Designing a nanobody against a Burkholderia phage minor head protein

The starting design is a nanobody that rests its CDR3 loop along a helix of the target, a phage minor head protein from Burkholderia, with CDR1 alongside. The structures here, and every gain or loss described, come from computation rather than measurement.

Target sequence: MKKPTQRQLDSQMRAYMKHRFEAYMEGVERWPYWQWICIDDGRSCELCRKRSGKVFHYSDSIWQRLPPIHSGCRCRFRQRREKDLVELGLTVSSGADFMNEDGAPR

Starting nanobody: QVQLQESGGGSVQAGGSLTLSCAASGYTFSGYVMGWFRQAPGKENEGVAAIQPGDGSTTYADSVKGRFTISRDNAKDTVYLRMNSLKPEDTAIYYCASRFPDAPPELGYEYWGQGTQVTVSS

Here is the predicted structure of the unmutated complex.
């Protein structure tokens, strides 16, 4: 049985993240905050690690470039609401802190 | 804040029946695949049943086909496992779990419950 190439895995992840984005956009009235989540197994790149755990409003420009932001990136995002932020002690971050002015990840 | 809470476990004699429930909260339950897994002492975690969002199609492990039925009630954010004709080999901790439908298989299930014990005595 032939294992998928990294290019194929990256393409699968992009399609999966796009589908998640579309589904979550339908629920933004109830869950307007999305939390960036990376797999914590020591394989995440520094750009991904900086974002992991951070919460952004669904309208933040950071979501114009969904995970994966690099080849092999295994990050995703999950829904949060204001009650979750209070209970978990989370604050809303600005995507501008994680992007150059041209939108490239930093 | 996401919670999956199993209930309905217990002890029963072989041939008996139990129905497990799993109440979900903190996410869009109706858009997710729900599954039941089990782990017997000293054994690996085993998938038992899964139910798709949307059309509600189901899959079962061969060892439980014809005896177990998975169902969901999206209005109550709850998934069920009706277990009939129970055998001693069904003894395990049963976990409900949740994944987004097109997640790559190697990522596995995203959310997990704490488990409920089912014990089947001969």
């Amino acid at each position: 049985m032939k294992k998928p190439t990294q290019r194929q895995l990256d393409s699968q992840m992009r399609a999966y993240m796009k589908h998640r984005f579309e589904a979550y956009m339908e629920g933004v009235e109830r869950w307007p905050y999305w939390q960036w989540i990376c797999i914590d197994d020591g394989r995440s790149c520094e750009l991904c690690r900086k974002r992991s755990g951070k919460v952004f409003h669904y309208s933040d420009s950071i979501w114009q470039r969904l995970p994966p932001i690099h080849s092999g990136c295994r990050c995703r995002f999950r829904q949060r609401r204001e009650k979750d932020l209070v209970e978990l002690g989370l604050t809303v971050s600005s995507g501008a802190d994680f992007m150059n002015e041209d939108g490239a990840p930093r | 804040q996401v919670q999956l809470q199993e209930s309905g476990g217990g002890s029963v004699q072989a041939g008996g029946s139990l129905t497990l429930s799993c109440a979900a909260s903190g996410y869009t339950f109706s858009g997710y695949v729900m599954g039941w897994f089990r782990q017997a002492p000293g054994k690996e975690n085993e998938g038992v049943a899964a139910i798709q969002p949307g059309d509600g199609s189901t899959t079962y492990a061969d060892s439980v086909k014809g005896r177990f039925t998975i169902s969901r009630d999206n209005a109550k954010d709850t998934v069920y496992l009706r277990m009939n004709s129970l055998k001693p080999e069904d003894t395990a901790i049963y976990y409900c779990a949740s994944r987004f439908p097109d997640a790559p298989p190697e990522l596995g299930y995203e959310y997990w419950g704490q488990g409920t014990q089912v014990t089947v005595s001969s």

Numbering runs sequentially along each chain, not by an antibody scheme. In CDR3, the binder's F100, A103, P104 and L107 cover the target helix from Q12 to A23. The binder's D102 hydrogen-bonds to the target's H19, and its E110 forms salt bridges with the target's R20 and R76. In CDR1, T28 hydrogen-bonds to the target's Q79, and Y32 to the target's R20 and Y24. Each variant is compared with the baseline, the best design up to that point.

1. What does D102E+A103T do in CDR3, where D102 hydrogen-bonds to the target's H19 and A103 lies against its Y16? The pair is predicted to be beneficial and becomes the baseline. E102 gives up the hydrogen bond and only grazes the helix, T103 stays against Y16, and the binder's L107 gains contact with the target's R76. Threonine may offer the aromatic ring more surface than alanine does, but neither replacement can be credited alone.

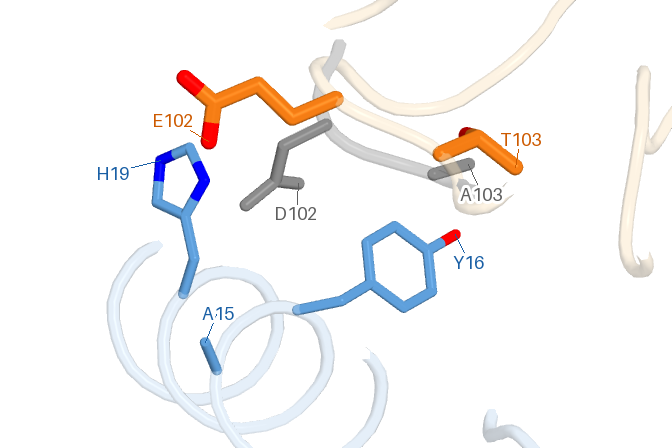
D102E+A103T near the target's A15, Y16 and H19, with old side chains gray, new ones orange and target residues blue. The close-ups each come from a single predicted structure, whose polar contacts are dashed; the description keeps to bonds found in a majority of the models.

2. How does G26D fare in CDR1, where the glycine just brushes the target's W31 and R81? It is predicted to be deleterious, so the glycine stays. The variant has no reliable placement on the target, leaving no new contacts to explain the result.

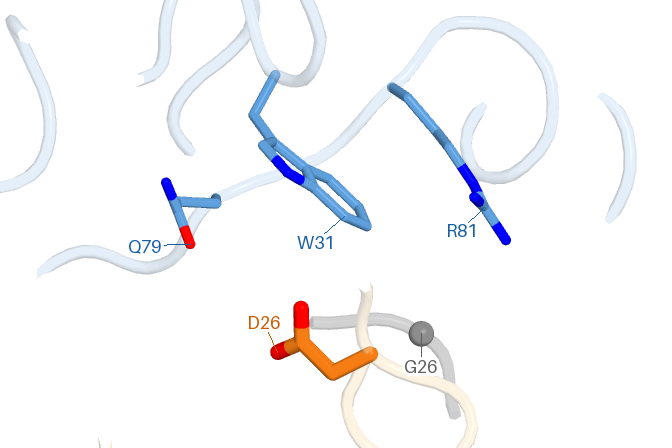
G26D laid onto the baseline pose, with the target's W31, Q79 and R81.

3. The binder's G31, also in CDR1, has no lasting contact with the target, so what follows from G31L? This replacement is predicted to be beneficial and is carried forward. Leucine settles against the target's A23 and Y24. Elsewhere, the binder's T103 gains a hydrogen bond to the target's Y16, while L107 leaves the target's R76. The likely advantage is that a nonpolar side chain now covers a patch of helix that glycine could not reach.

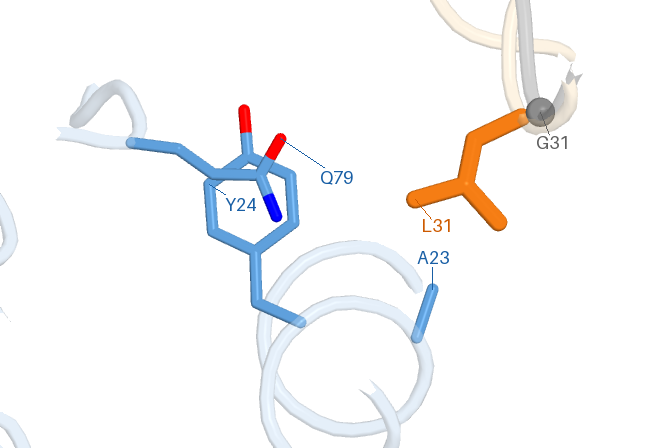
G31L with the target's A23, Y24 and Q79.

4. What happens with T28I, given that this CDR1 threonine hydrogen-bonds to the target's W31 and Q79, the latter through a backbone bond as well? The predicted effect is deleterious, and T28 is retained. Isoleucine touches the same residues without the hydrogen bonds, and the binder's Q1 loses a backbone bond to the target's D84. Both side chains are branched, but only threonine has a hydroxyl, which nonpolar contact apparently cannot replace here.

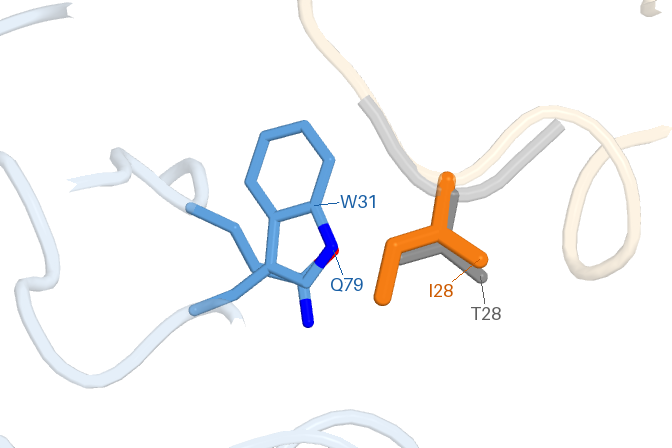
T28I with the target's W31 and Q79.

5. In CDR3, L107 leans on the target's M13 and Y16, so where does L107V lead? It is predicted to be deleterious, and leucine remains. Valine still meets M13 but no longer Y16, and the binder's T103 loses its hydrogen bond to that tyrosine. One carbon shorter, valine probably lacks the reach to span both helix residues.

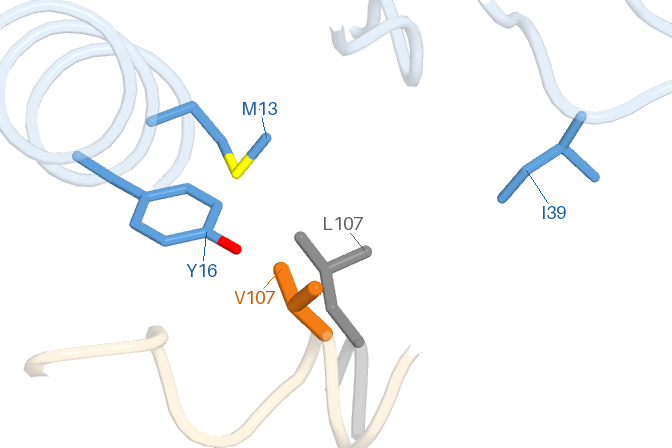
L107V with the target's M13, Y16 and I39.

6. What does G26D do on the present baseline, where the glycine lightly touches the target's W31, Q79 and D84? This time it is predicted to be strongly beneficial, and it joins the baseline. D26 forms a salt bridge with the target's R81 and a backbone hydrogen bond with R78, although it also sits near the like-charged D84. The binder's Q1 trades its backbone bond to D84 for other hydrogen bonds to the target's R80 and D84. The only sequence difference from variant 2 is L31, which may steady CDR1 enough for the charge pairing to pay off. A replacement's value can depend on the rest of its loop.

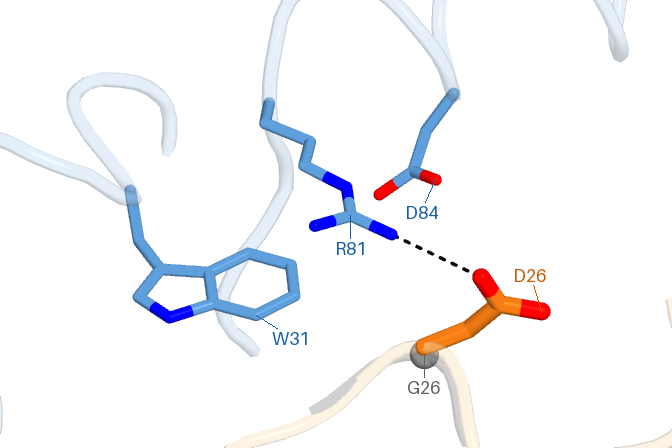
G26D with the target's W31, R81 and D84.

7. What about Y32L, at the CDR1 tyrosine that hydrogen-bonds to the target's Y24? The replacement is predicted to be strongly deleterious and is dropped. No dependable binding arrangement emerges. Leucine has neither the hydroxyl nor the flat ring of tyrosine, and either loss could matter beside Y24.

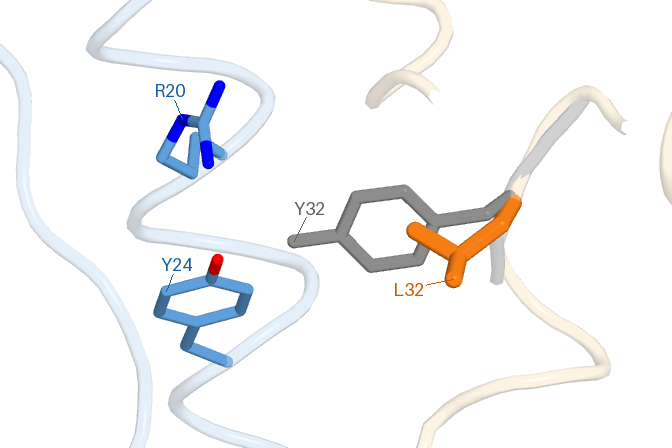
Y32L laid onto the baseline pose, with the target's R20 and Y24.

8. How does CDR3 respond to L107W+E110V? L107 lies against the target's M13 and Y16, while E110 hydrogen-bonds to Y16 and forms salt bridges with R20 and R76. Together the replacements are predicted to be strongly deleterious, and neither is kept. The nanobody adopts a different pose, with W107 against the target's A23, G27, W31 and Q79, and V110 hardly reaching A23. Lost charge pairing, added bulk or both may have displaced it.

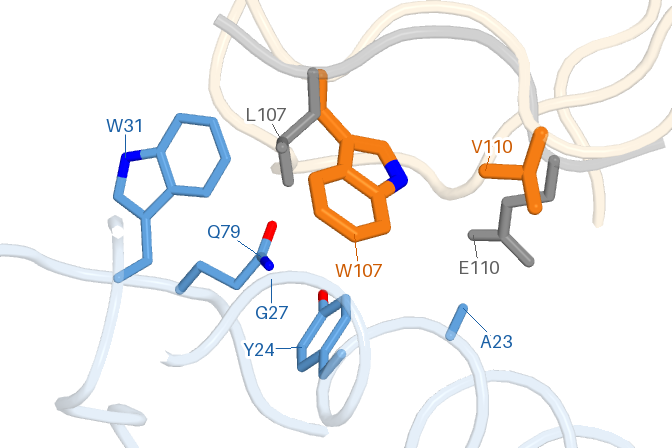
L107W+E110V with the old binder laid onto the new pose, showing the target's A23, Y24, G27, W31 and Q79.

9. P104 in CDR3 rests against the target's Y16, so what comes of P104Q? The prediction is strongly deleterious, and proline stays. The variant cannot be positioned with confidence. Proline restricts the backbone and presents a compact nonpolar ring to the tyrosine, and a flexible, polar glutamine plausibly gives up both advantages.

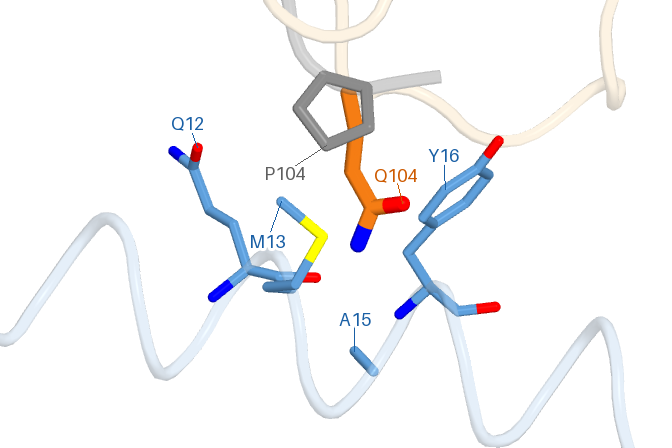
P104Q laid onto the baseline pose, with the target's Q12, M13, A15 and Y16.

10. What is the effect of T103D+E106N in CDR3? T103 both touches and hydrogen-bonds to the target's Y16, whereas E106 only skims its L9 and Q12. This pair is predicted to be strongly deleterious and is set aside. Its pose is uncertain. Aspartate may suit the tyrosine ring poorly, having a charge and no methyl group, but a contribution from N106 cannot be excluded.

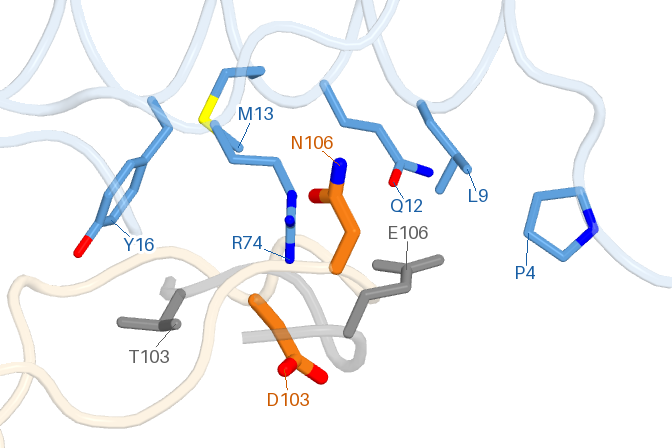
T103D+E106N with the target's P4, L9, Q12, M13, Y16 and R74.

11. What if both loops change, as in D26W+F100V? D26 pairs with the target's R81 and makes a backbone bond to R78, and F100 nestles among the target's Y16, H19, R20 and A23. The combination is predicted to be strongly deleterious, leaving the baseline unchanged. No convincing complex forms in the model. Tryptophan cannot make the salt bridge and valine covers much less helix than phenylalanine, so either could be responsible.

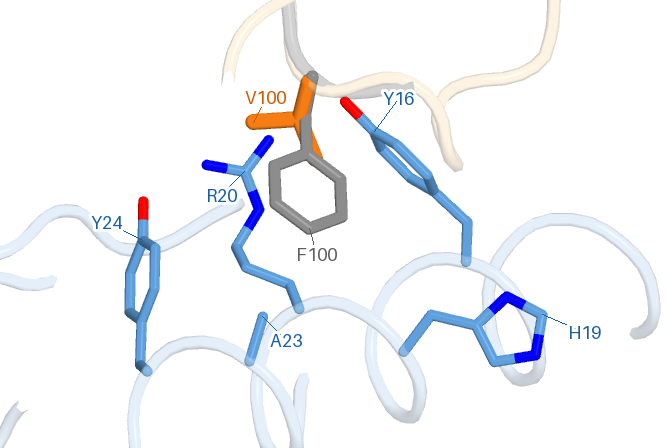
F100V laid onto the baseline pose, with the target's Y16, H19, R20, A23 and Y24.

12. And what of F100M alone, at that same seat among the target's Y16, H19, R20 and A23? It too is predicted to be strongly deleterious, so F100 is kept. The nanobody's position is left unresolved. Methionine is sizeable and nonpolar, which suggests that hydrophobicity is not enough and that the site favors a broad, rigid aromatic ring.

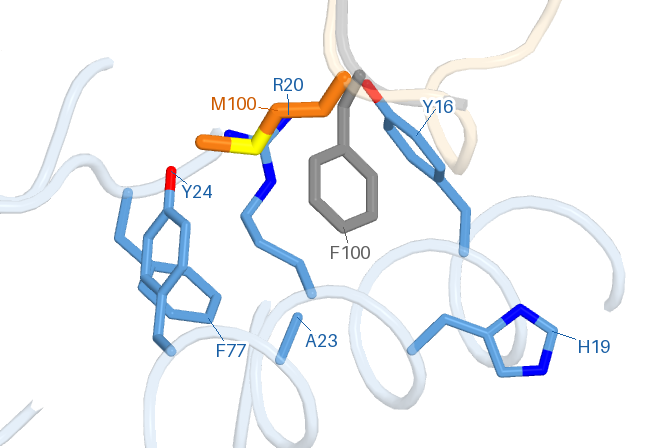
F100M laid onto the baseline pose, with the target's Y16, H19, R20, A23, Y24 and F77.

13. Where does Y27Q+P104T take the design? Y27 in CDR1 makes only glancing contact with the target's W31, R78 and Q79, and P104 sits against its Y16. A strongly deleterious effect is predicted, and the pair is discarded. Again there is no trustworthy pose. Losing proline fits the result for P104Q, though Y27 might also help shape its own loop.

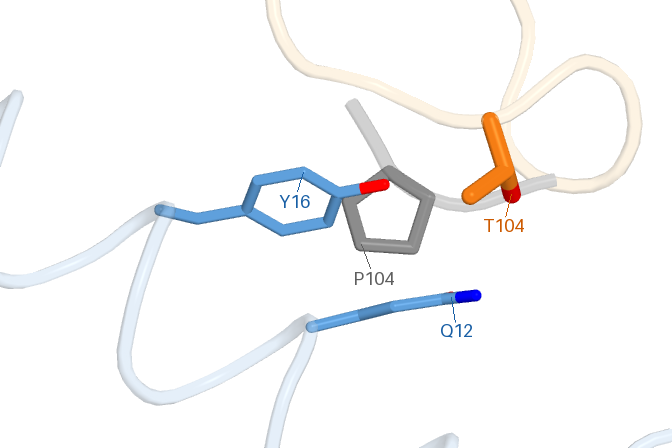
P104T with the target's Q12 and Y16.

14. How does F100P+E110Q perform, with F100 seated on the target helix and E110 bonded to the target's Y16, R20 and R76? It is predicted to be strongly deleterious and is not adopted. The model finds no clear placement. Proline removes the aromatic ring and constrains CDR3, while glutamine keeps glutamate's shape without its charge. Since changing F100 alone was already costly, this says little about E110 itself.

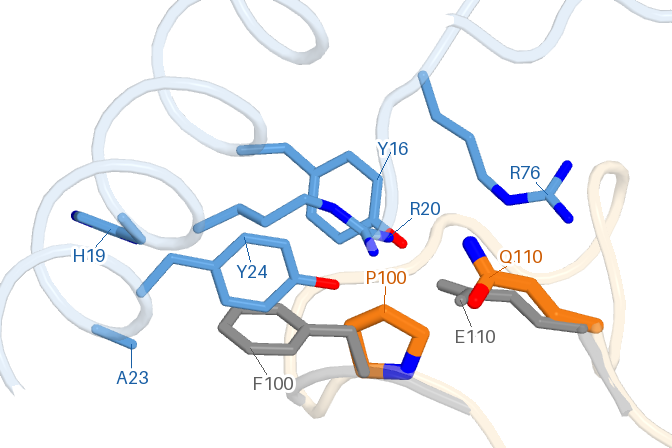
F100P+E110Q laid onto the baseline pose, with the target's Y16, H19, R20, A23, Y24 and R76.

15. Back in CDR1, what does T28Y do where threonine hydrogen-bonds to the target's W31 and Q79? Tyrosine is predicted to be strongly deleterious, and threonine stays. No reliable interface is obtained. Tyrosine has a hydroxyl, but holds it much farther from the backbone. Taken with T28I, this suggests that the position needs a hydrogen-bonding group on a short side chain.

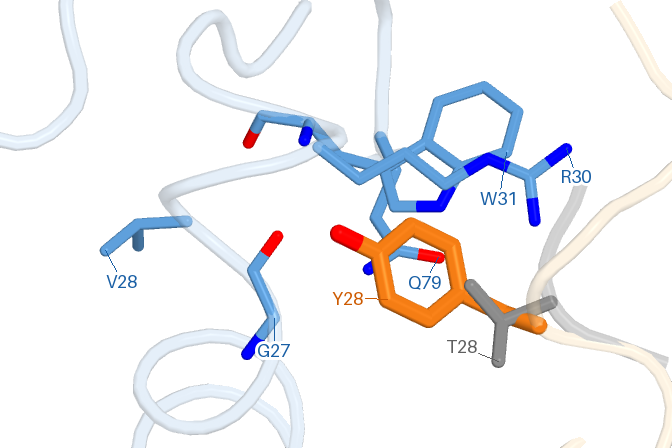
T28Y laid onto the baseline pose, with the target's G27, V28, R30, W31 and Q79.

16. What results from L31F+Y111F? The binder's L31 covers the target's A23 and Y24, and Y111 in CDR3 lies against the target's R78 and hydrogen-bonds to it. The two together are predicted to be strongly deleterious, and neither is carried forward. The binding arrangement is in doubt. F31 may crowd the helix, and F111 lacks a hydroxyl for hydrogen bonding, but their effects cannot be separated.

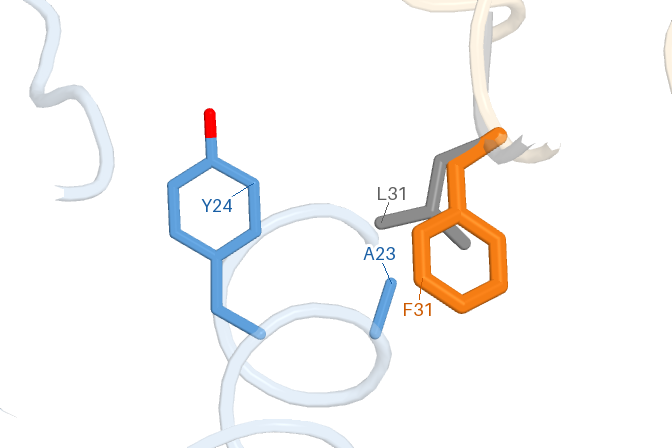
L31F laid onto the baseline pose, with the target's A23 and Y24.

17. How does L31D compare with the leucine that rests on the target's A23 and Y24? It is predicted to be strongly deleterious, so leucine is retained. The variant has no well-defined pose. Aspartate is similar in shape but charged, and burying it against a methyl group and an aromatic ring would probably cost favorable contact with water.

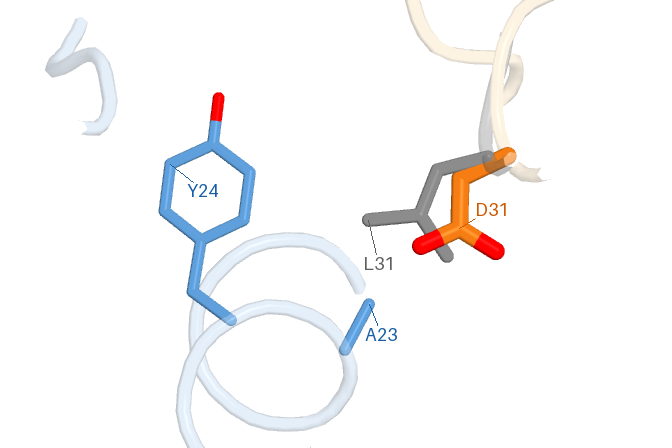
L31D laid onto the baseline pose, with the target's A23 and Y24.

The best design overall is variant 6, which carries G26D+G31L+D102E+A103T. It is predicted to be a large improvement on the start, and its interface is modelled with confidence.

Final nanobody: QVQLQESGGGSVQAGGSLTLSCAASDYTFSLYVMGWFRQAPGKENEGVAAIQPGDGSTTYADSVKGRFTISRDNAKDTVYLRMNSLKPEDTAIYYCASRFPETPPELGYEYWGQGTQVTVSS

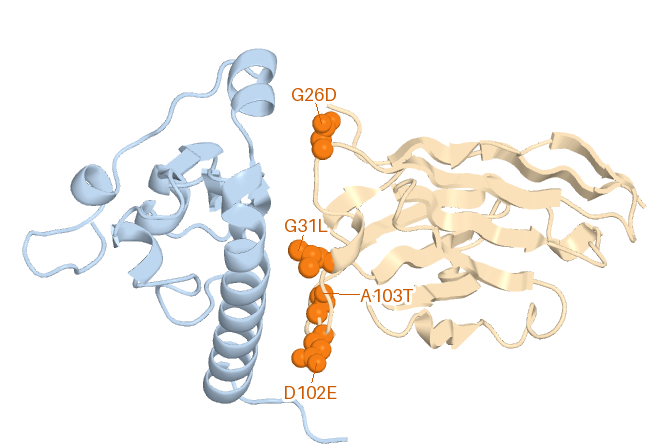
The whole final complex, with the target pale blue, the binder pale orange and side chains that differ from the start as orange spheres.

What does this target want from a binder? Along its helix, the predictions favor close, largely nonpolar coverage: an aromatic F100 among the target's Y16, H19, R20 and A23, a proline at 104 against Y16, and leucines at 107 and 31 against M13 and Y16 and against A23 and Y24, respectively. The binder's Y32 and T103 add hydrogen bonds to the helix's tyrosines, and a small hydroxyl-bearing residue at 28 suits the target's W31 and Q79.

Around the target's arginines, the predictions favor acidic and hydrogen-bonding partners. The binder's D26 pairs with R81, but helped only with L31 present. Its E110 pairs with R20 and R76, and its Y111 bonds to R78, though neither was changed alone. The framework's Q1 extends the modelled interface to the target's R80, D84, E87 and L88. The predictions argue against putting a charge at binder position 31, shortening L107, making position 28 nonpolar or bulky, and giving up the rings of Y32, F100 or P104.